Substitutions in a minibinder against Acinetobacter DNA polymerase V

The surface covered on DNA polymerase V from Acinetobacter consisted of an exposed β-strand, the sheet face beside it and a neighbouring helix. A 91-residue minibinder paired one of its own strands with the exposed one and laid a helix across the sheet. All structures and binding effects described here were computed, so experiments might show something different.

Target sequence: MSLPQRIFALIDVNNCYVSCERVFNPKLEQRPVVVLSNNDGCVVSRSYEAKKLGIRMAVPFFQIEEIIRQHQVQVFSSNYALYAEMSRRFMNILGSFVDPCEQEVYSIDECFLELTAYQHSYDLTEYAHQILEGIRI

Starting binder: QLPPGVEAISADEEDPVDFYLLRGGANGYPKYRDMMRRRFSVDKLREFVAEDEARLAELEAAGDPADAEEIAILRKDIAFLRAVIAEKEAQ

A model of the two together, with the target as the first chain:
């Protein structure tokens, strides 16, 4: 039996800072949410709902005050200590599915996993769903 | 819209997590090239080429028309890996 092709996973957290804020505040689900930089008050993370309202990344708060008021957009200042801790937990969960040399952390919200060794033991599509469910819990 | 070799396990815009499987042919995905260049030595990349060439030879010997797409993907992967090797050797 020949070795099959190399297989990797790319995992990326959309709107990472908003997701961190939602973890401990479930009422933020389905609501427009933005997170602002502490330095200059610019949008550094936005929920999908906020994106649909036309709120752009990197825009300063003063340009979107009316949209925020009209649509009750939830606004947070950046809590980087929270985001770094949640990223660490997220990456540790991903790392539990592989050996340490099989995980490559690119940023606070991006990771590659090398899954080549697991394809003979698992259906990799199903294994990927198990990993995905693990990080959602 | 996904390049060949990329499978989206989760890519729903409402879902906070994008999850992609990158299989043979994923060389059209921008981060795949960076990962292969950074993660693997020239010697390891040569092992990958040898593995792909062995698989290609196996499929070509079998002559099954159903394998045509996999053969095309393997040829592209071999060319891609050799390009990465050449890039690393030129440093």
């Amino acid at each position: 039996m020949s070795l099959p092709q190399r297989i990797f996973a790319l995992i990326d957290v959309n709107n990472c800072y908003v997701s961190c804020e939602r973890v401990f505040n479930p009422k933020l689900e389905q609501r427009p949410v933005v997170v602002l930089s502490n330095n200059d008050g610019c949008v550094v993370s936005r929920s999908y709902e906020a994106k649909k309202l036309g709120i752009r990344m990197a825009v300063p708060f003063f340009q979107i005050e009316e949209i925020i008021r009209q649509h009750q957009v939830q606004v947070f200042s950046s809590n980087y200590a929270l985001y770094a801790e949640m990223s660490r937990r997220f990456m540790n969960i991903l790392g539990s599915f592989v050996d340490p040399c099989e995980q490559e952390v690119y940023s606070i919200d991006e990771c590659f996993l090398e899954l080549t060794a697991y394809q003979h033991s698992y259906d990799l599509t199903e294994y990927a769903h198990q990993i995905l469910e693990g990080i959602r819990i | 819209q996904l390049p060949p070799g990329v499978e989206a396990i989760s890519a729903d815009e409402e879902d906070p997590v994008d999850f992609y499987l990158l299989r043979g042919g994923a060389n059209g995905y921008p981060k795949y090239r960076d990962m292969m260049r950074r993660r693997f030595s020239v010697d390891k990349l040569r092992e990958f080429v040898a593995e792909d060439e062995a698989r290609l030879a196996e499929l070509e010997a079998a002559g099954d028309p159903a394998d045509a797409e996999e053969i095309a993907i393997l040829r592209k992967d071999i060319a891609f890996l050799r390009a990465v090797i050449a890039e690393k050797e030129a440093q």

Each round applied substitutions to the baseline, meaning the best design so far, and was compared with it. Residues belong to the binder unless labelled as the target's.

In round 1, the predicted binding outcome for Met35→Phe and Arg39→Lys was a wash. In the first helix, Phe35 still lay against target Phe8 and Phe112 but traded target Tyr106 for Glu104. Lys39 kept a hydrogen bond to the backbone of target Cys101 while losing arginine's salt bridges to target Glu104 and Glu114. Neither substitution was kept.

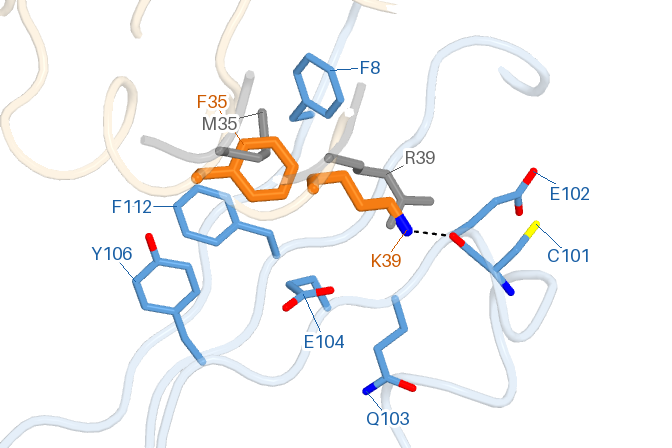
Arg39→Lys and Met35→Phe, with old side chains gray, new ones orange and target residues, including Phe8, Cys101 and Glu104, blue. Throughout, dashed lines are the polar contacts of just the one model drawn; the discussion ignores those that don't recur across predictions.

Round 2's mutant, Met35→Leu with Leu81→Pro, looked level with the baseline in the model and was dropped. Leu35 retained only target Tyr106 of methionine's three aromatic partners. Proline usually strains a helix, but placing it in the third helix, at the interface's fringe, brought no evident net cost.

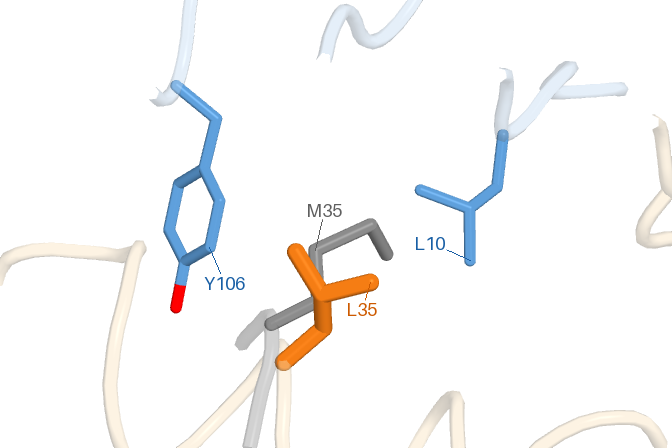
Met35→Leu near target Leu10 and Tyr106, with the old binder overlaid on the new pose.

With Phe19→Ile and Arg55→Leu in round 3, predicted affinity was neither gained nor lost, and the baseline stood. On the pairing strand, Ile19 occupied the same hydrophobic patch of target Ile11, Ala128, Ile131 and Leu132, though it no longer reached target Ala9. Leu55, in the second helix, picked up target Gln5.

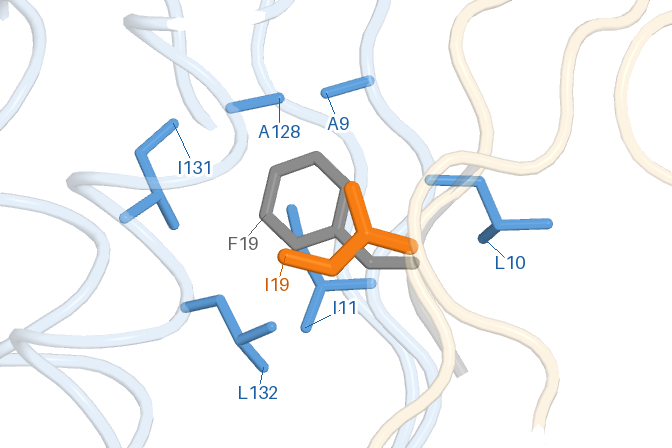
Phe19→Ile among target Ala9, Ile11, Ala128, Ile131 and Leu132.

In round 4, Asp18→Val and Arg38→Val left the modelled binder no more or less sticky, and were discarded. Valine at strand position 18 removed a negative charge beside target Asp12, but also a hydrogen bond to target Asn14. Val38 lost arginine's contact with target Tyr106. Relief of repulsion may have been offset by these losses.

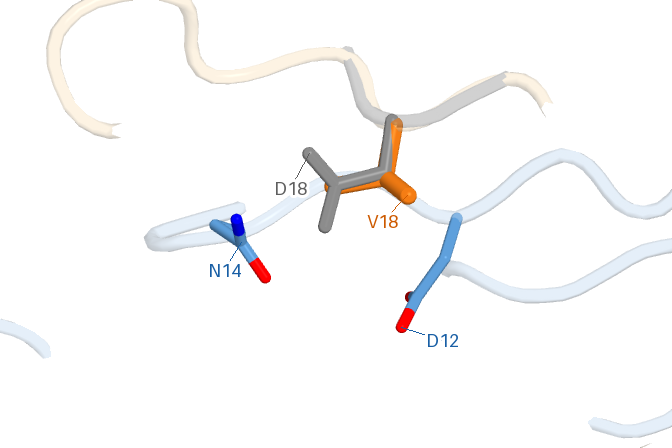
Asp18→Val beside target Asp12 and Asn14.

For round 5's Glu13→Lys, Tyr20→Phe and Lys31→Arg, the computed outcome was a draw, so nothing carried forward. Arg31, in the first helix, kept the salt bridge to target Glu110, added one to target Asp12 and touched target Leu10. Meanwhile, Phe20 and Tyr29 lost contact with that leucine, and Lys13 only grazed target Tyr48.

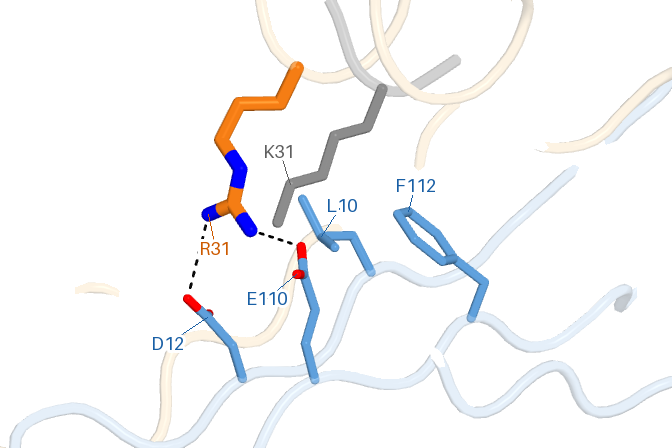
Lys31→Arg with target Leu10, Asp12, Glu110 and Phe112.

The Met35→Leu and Phe40→Tyr mutant of round 6 looked like a wash in the prediction and was set aside. Unlike in round 2, Leu35 held target Phe8, Tyr106 and Phe112, suggesting that its fit depended on context. Tyr40, in a loop, made lighter contact with target Phe8 than phenylalanine had.

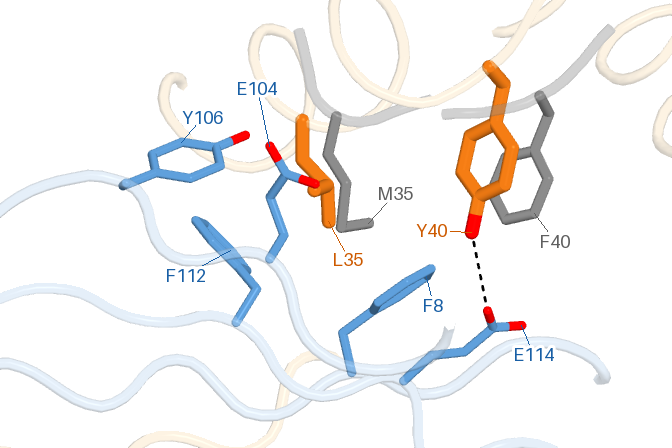
Met35→Leu and Phe40→Tyr near target Phe8, Tyr106, Phe112 and Glu114.

After Glu14→Ile, Asp52→Thr and Glu70→Asp in round 7, computed affinity was about the same, and the baseline stayed. Loop residue 14 rested on target Tyr48 either way, and Asp70 had no steady partner. Thr52 gave up a salt bridge to target Arg6, perhaps balanced by a new one between Glu13 and target Lys51.

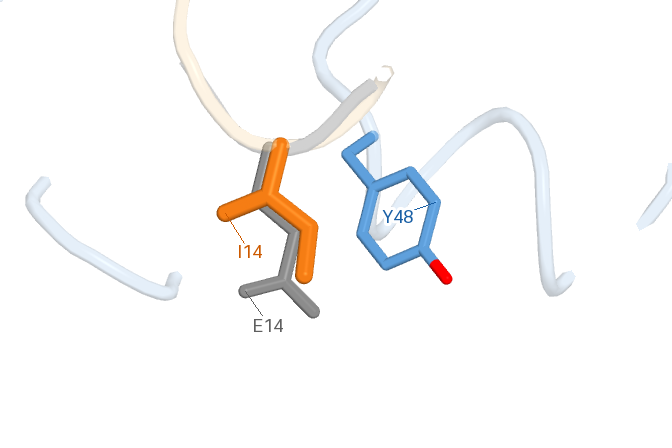
Glu14→Ile beside target Tyr48.

In round 8, Glu14→Arg and Asp18→Ser made the binder stickier in the model, and both entered the baseline. Arg14 still lay on target Tyr48. Ser18 removed the like charge beside target Asp12 while keeping the hydrogen bond to target Asn14, which valine had lost. That plausibly helped, although neither substitution was tested alone.

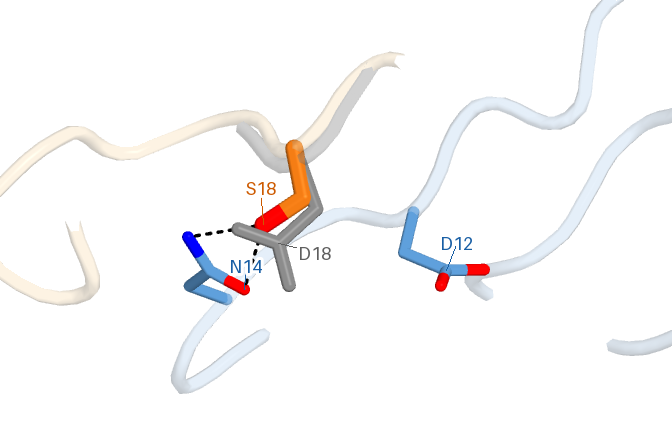
Asp18→Ser beside target Asp12 and Asn14.

The predicted outcome of Pro16→Asp and Gly24→Pro in round 9 was a gain, and both were carried forward. These loop residues flanked the pairing strand. Asp16 kept the backbone hydrogen bond to target Asn14, and Pro24, like glycine, only brushed target Arg6. The contacts did not explain the gain, though proline may have stiffened its loop.

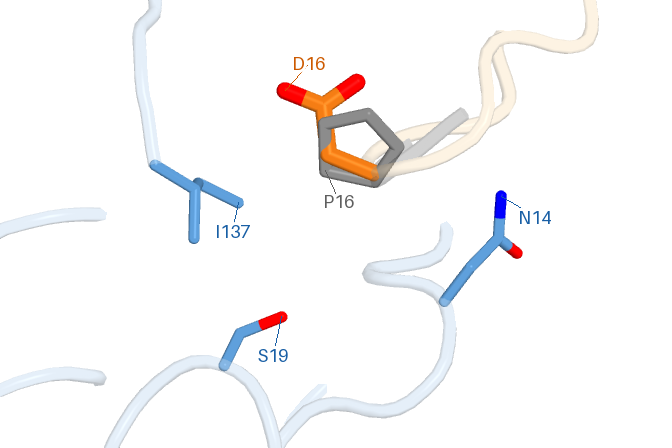
Pro16→Asp near target Asn14, Ser19 and Ile137.

Round 10's mutant, Leu22→Ile with Phe40→Tyr and Val84→Leu, looked like an improvement in predicted binding and became the baseline. At the end of the pairing strand, Ile22 kept its backbone bond and its contact with target Phe112, but shifted from target Leu10 to Phe8. β-branched residues favor strands, which may have contributed. Tyr40 stayed on target Phe8, and position 84 remained without a steady partner.

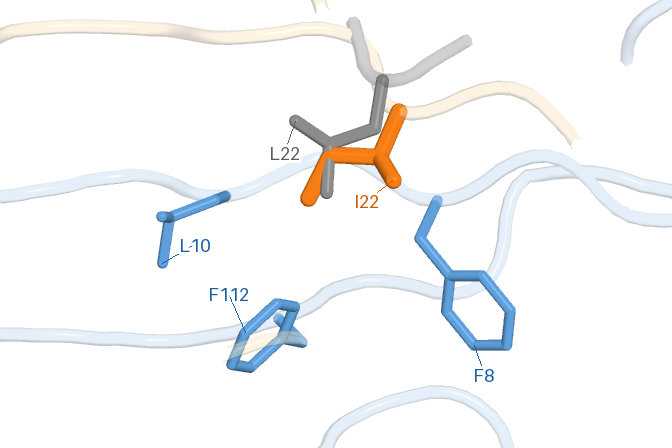
Leu22→Ile with target Phe8, Leu10 and Phe112.

As a result of Arg14→Glu and Ile22→Phe in round 11, predicted affinity fell, and both were rejected. Glu14 still touched target Tyr48, while Phe22 exchanged target Phe112 for Leu10. The ring may have fitted less well, or undoing part of round 8 may have been costly.

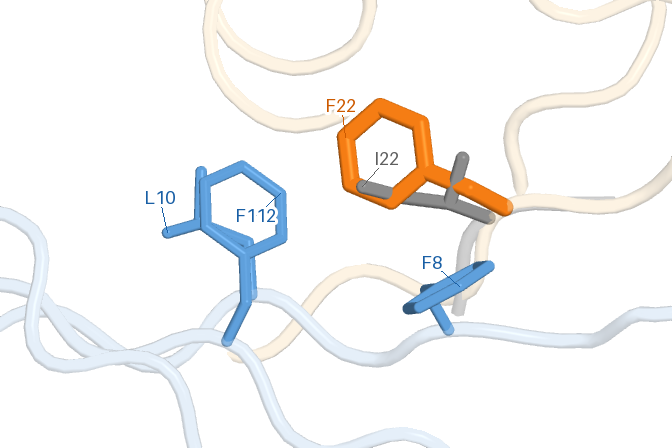
Ile22→Phe with target Phe8, Leu10 and Phe112.

In round 12, Glu7→Gln and Ile73→Glu rendered the modelled binder stickier, and both were kept. Gln7, on the first strand, lost a marginal contact with target Thr125. In the third helix, Glu73 leaned on target Met1, where isoleucine had no steady contact, and elsewhere Arg23 gained target Pro4. Closer engagement of the target's N-terminal loop was one possible explanation.

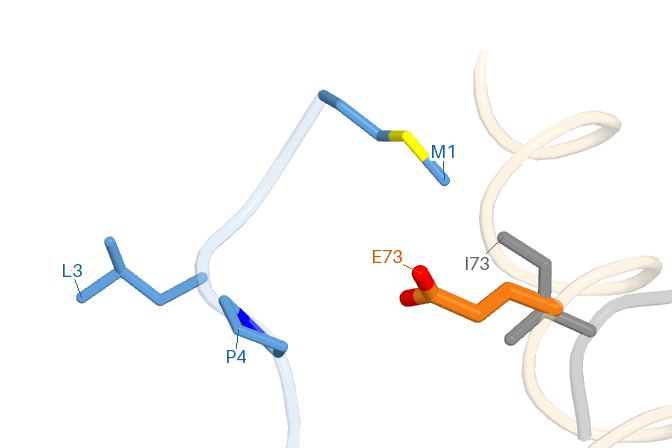
Ile73→Glu near target Met1, Leu3 and Pro4.

For Asp15→Tyr, Phe48→Met and Asp77→Glu in round 13, the computed outcome was a large loss, and the baseline stood. Loop residue Tyr15 kept its backbone hydrogen bond to target Asn14, while Met48 still packed against target Arg6 and Glu77 still bridged to it. Arg23 and Pro24 came away from target Pro4, but the contacts hardly accounted for so large a drop.

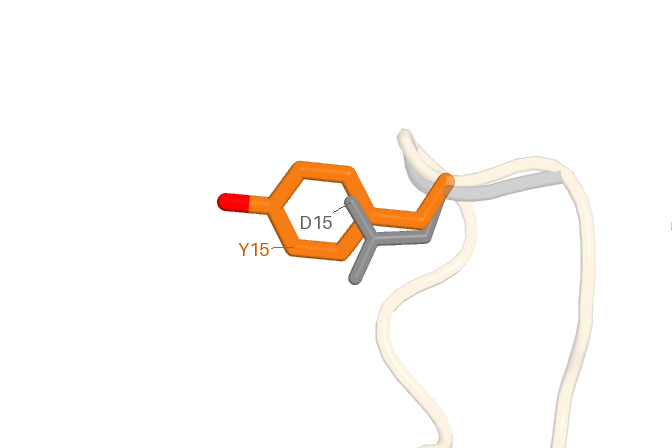
Asp15→Tyr, with no target residue close enough to be drawn.

The round 14 mutant, carrying Ile22→Tyr, Met36→Trp and Asp77→Tyr, looked like a big step backward in the model and was dropped. Tyr22 left target Phe112 for Phe8 and Leu10, Trp36 reached beyond target Phe8 to Arg6, and Tyr77 forfeited the salt bridge to that arginine. Added bulk and the lost charge pair could both have hurt.

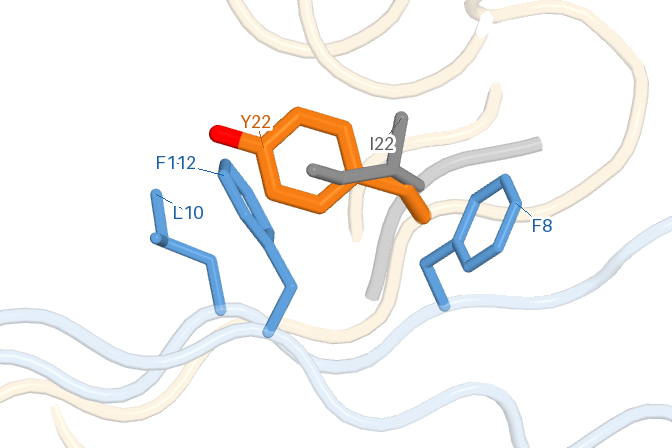
Ile22→Tyr with target Phe8, Leu10 and Phe112.

With Pro24→Thr and Lys31→Leu in round 15, predicted affinity dropped sharply, and neither was kept. Pro24 had by then settled against target Pro4 and Arg6, whereas threonine only skimmed that loop. Leu31 touched target Tyr106 and Phe112 but could not replace lysine's salt bridge to target Glu110. Either loss might have been responsible.

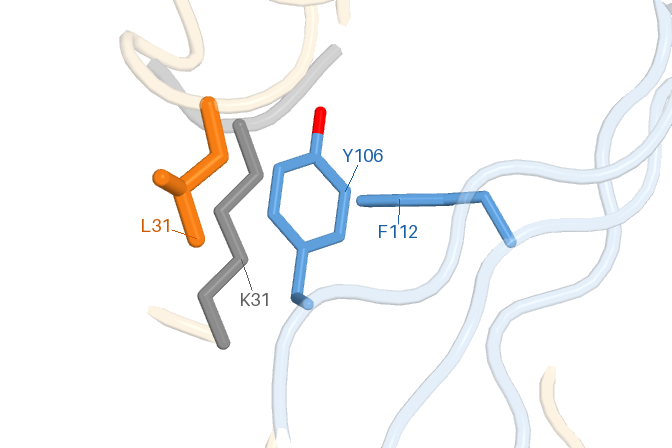
Lys31→Leu near target Tyr106 and Phe112, with the old binder overlaid on the new pose.

In round 16, Asp16→Pro, Ile22→Leu and Met35→Phe made the binder far less sticky in the prediction, and all were discarded. Pro16 lost a hydrogen bond that aspartate had formed with target Ser19. Leu22 added target Phe8 and Leu10, Phe35 lost target Tyr106, and Pro24 slipped off target Pro4 and Arg6. Since Phe35 had been tolerated in round 1, the two reversions were the likelier causes.

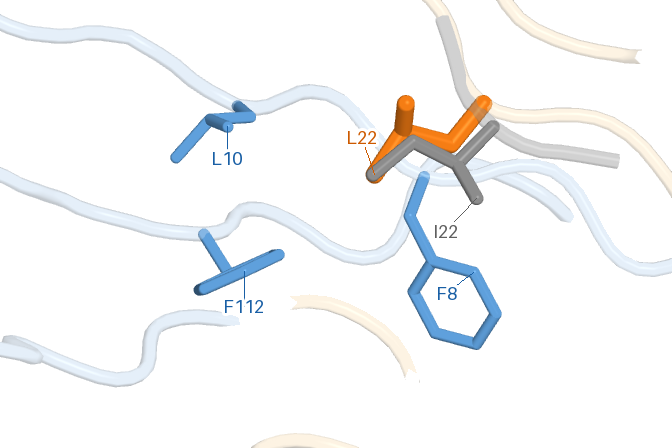
Ile22→Leu with target Phe8, Leu10 and Phe112.

The best design was that of round 12, predicted to bind far better than the start. It carried Glu7→Gln, Glu14→Arg, Pro16→Asp, Asp18→Ser, Leu22→Ile, Gly24→Pro, Phe40→Tyr, Ile73→Glu and Val84→Leu.

Final binder: QLPPGVQAISADERDDVSFYLIRPGANGYPKYRDMMRRRYSVDKLREFVAEDEARLAELEAAGDPADAEEIAELRKDIAFLRALIAEKEAQ

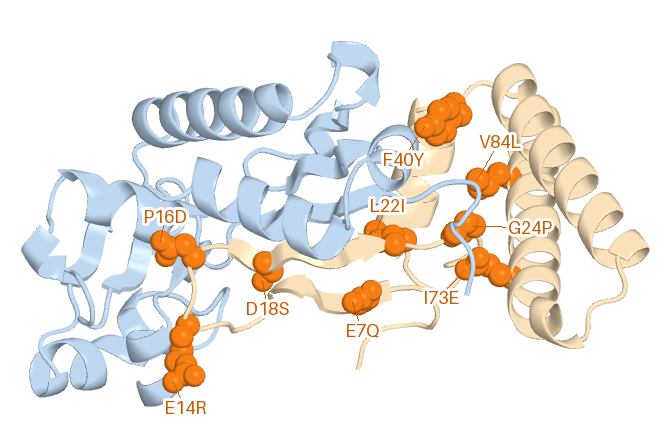
The final complex, with the target pale blue, the binder pale orange and side chains that differ from the start as orange spheres.

Overall, the predictions favored a binder whose backbone at positions 16, 18, 20 and 22 paired with target Asn14, Asp12, Leu10 and Phe8. Along that stretch they favored aspartate at 16 to reach target Ser19, a small neutral hydrogen bonder at 18 and isoleucine at 22, with hydrophobic residues at 17 and 19 facing the target helix around Leu132. Tyr32, Met35, Met36 and Tyr40 covered target Phe8, and Pro24 and Glu73 met the target's N-terminal loop. Complementary charges completed the site: positive at 31 and 39 for target Glu110 and Glu104, and negative at 51, 52 and 77 for target Arg6, although the bridges from 39 and 52 appeared dispensable.

The predictions disfavored designs that replaced Ile22 with leucine or an aromatic ring, gave up Asp16 or Pro24, or removed the charge at 31 or 77. Because every round combined substitutions, these preferences remained inferences about individual positions.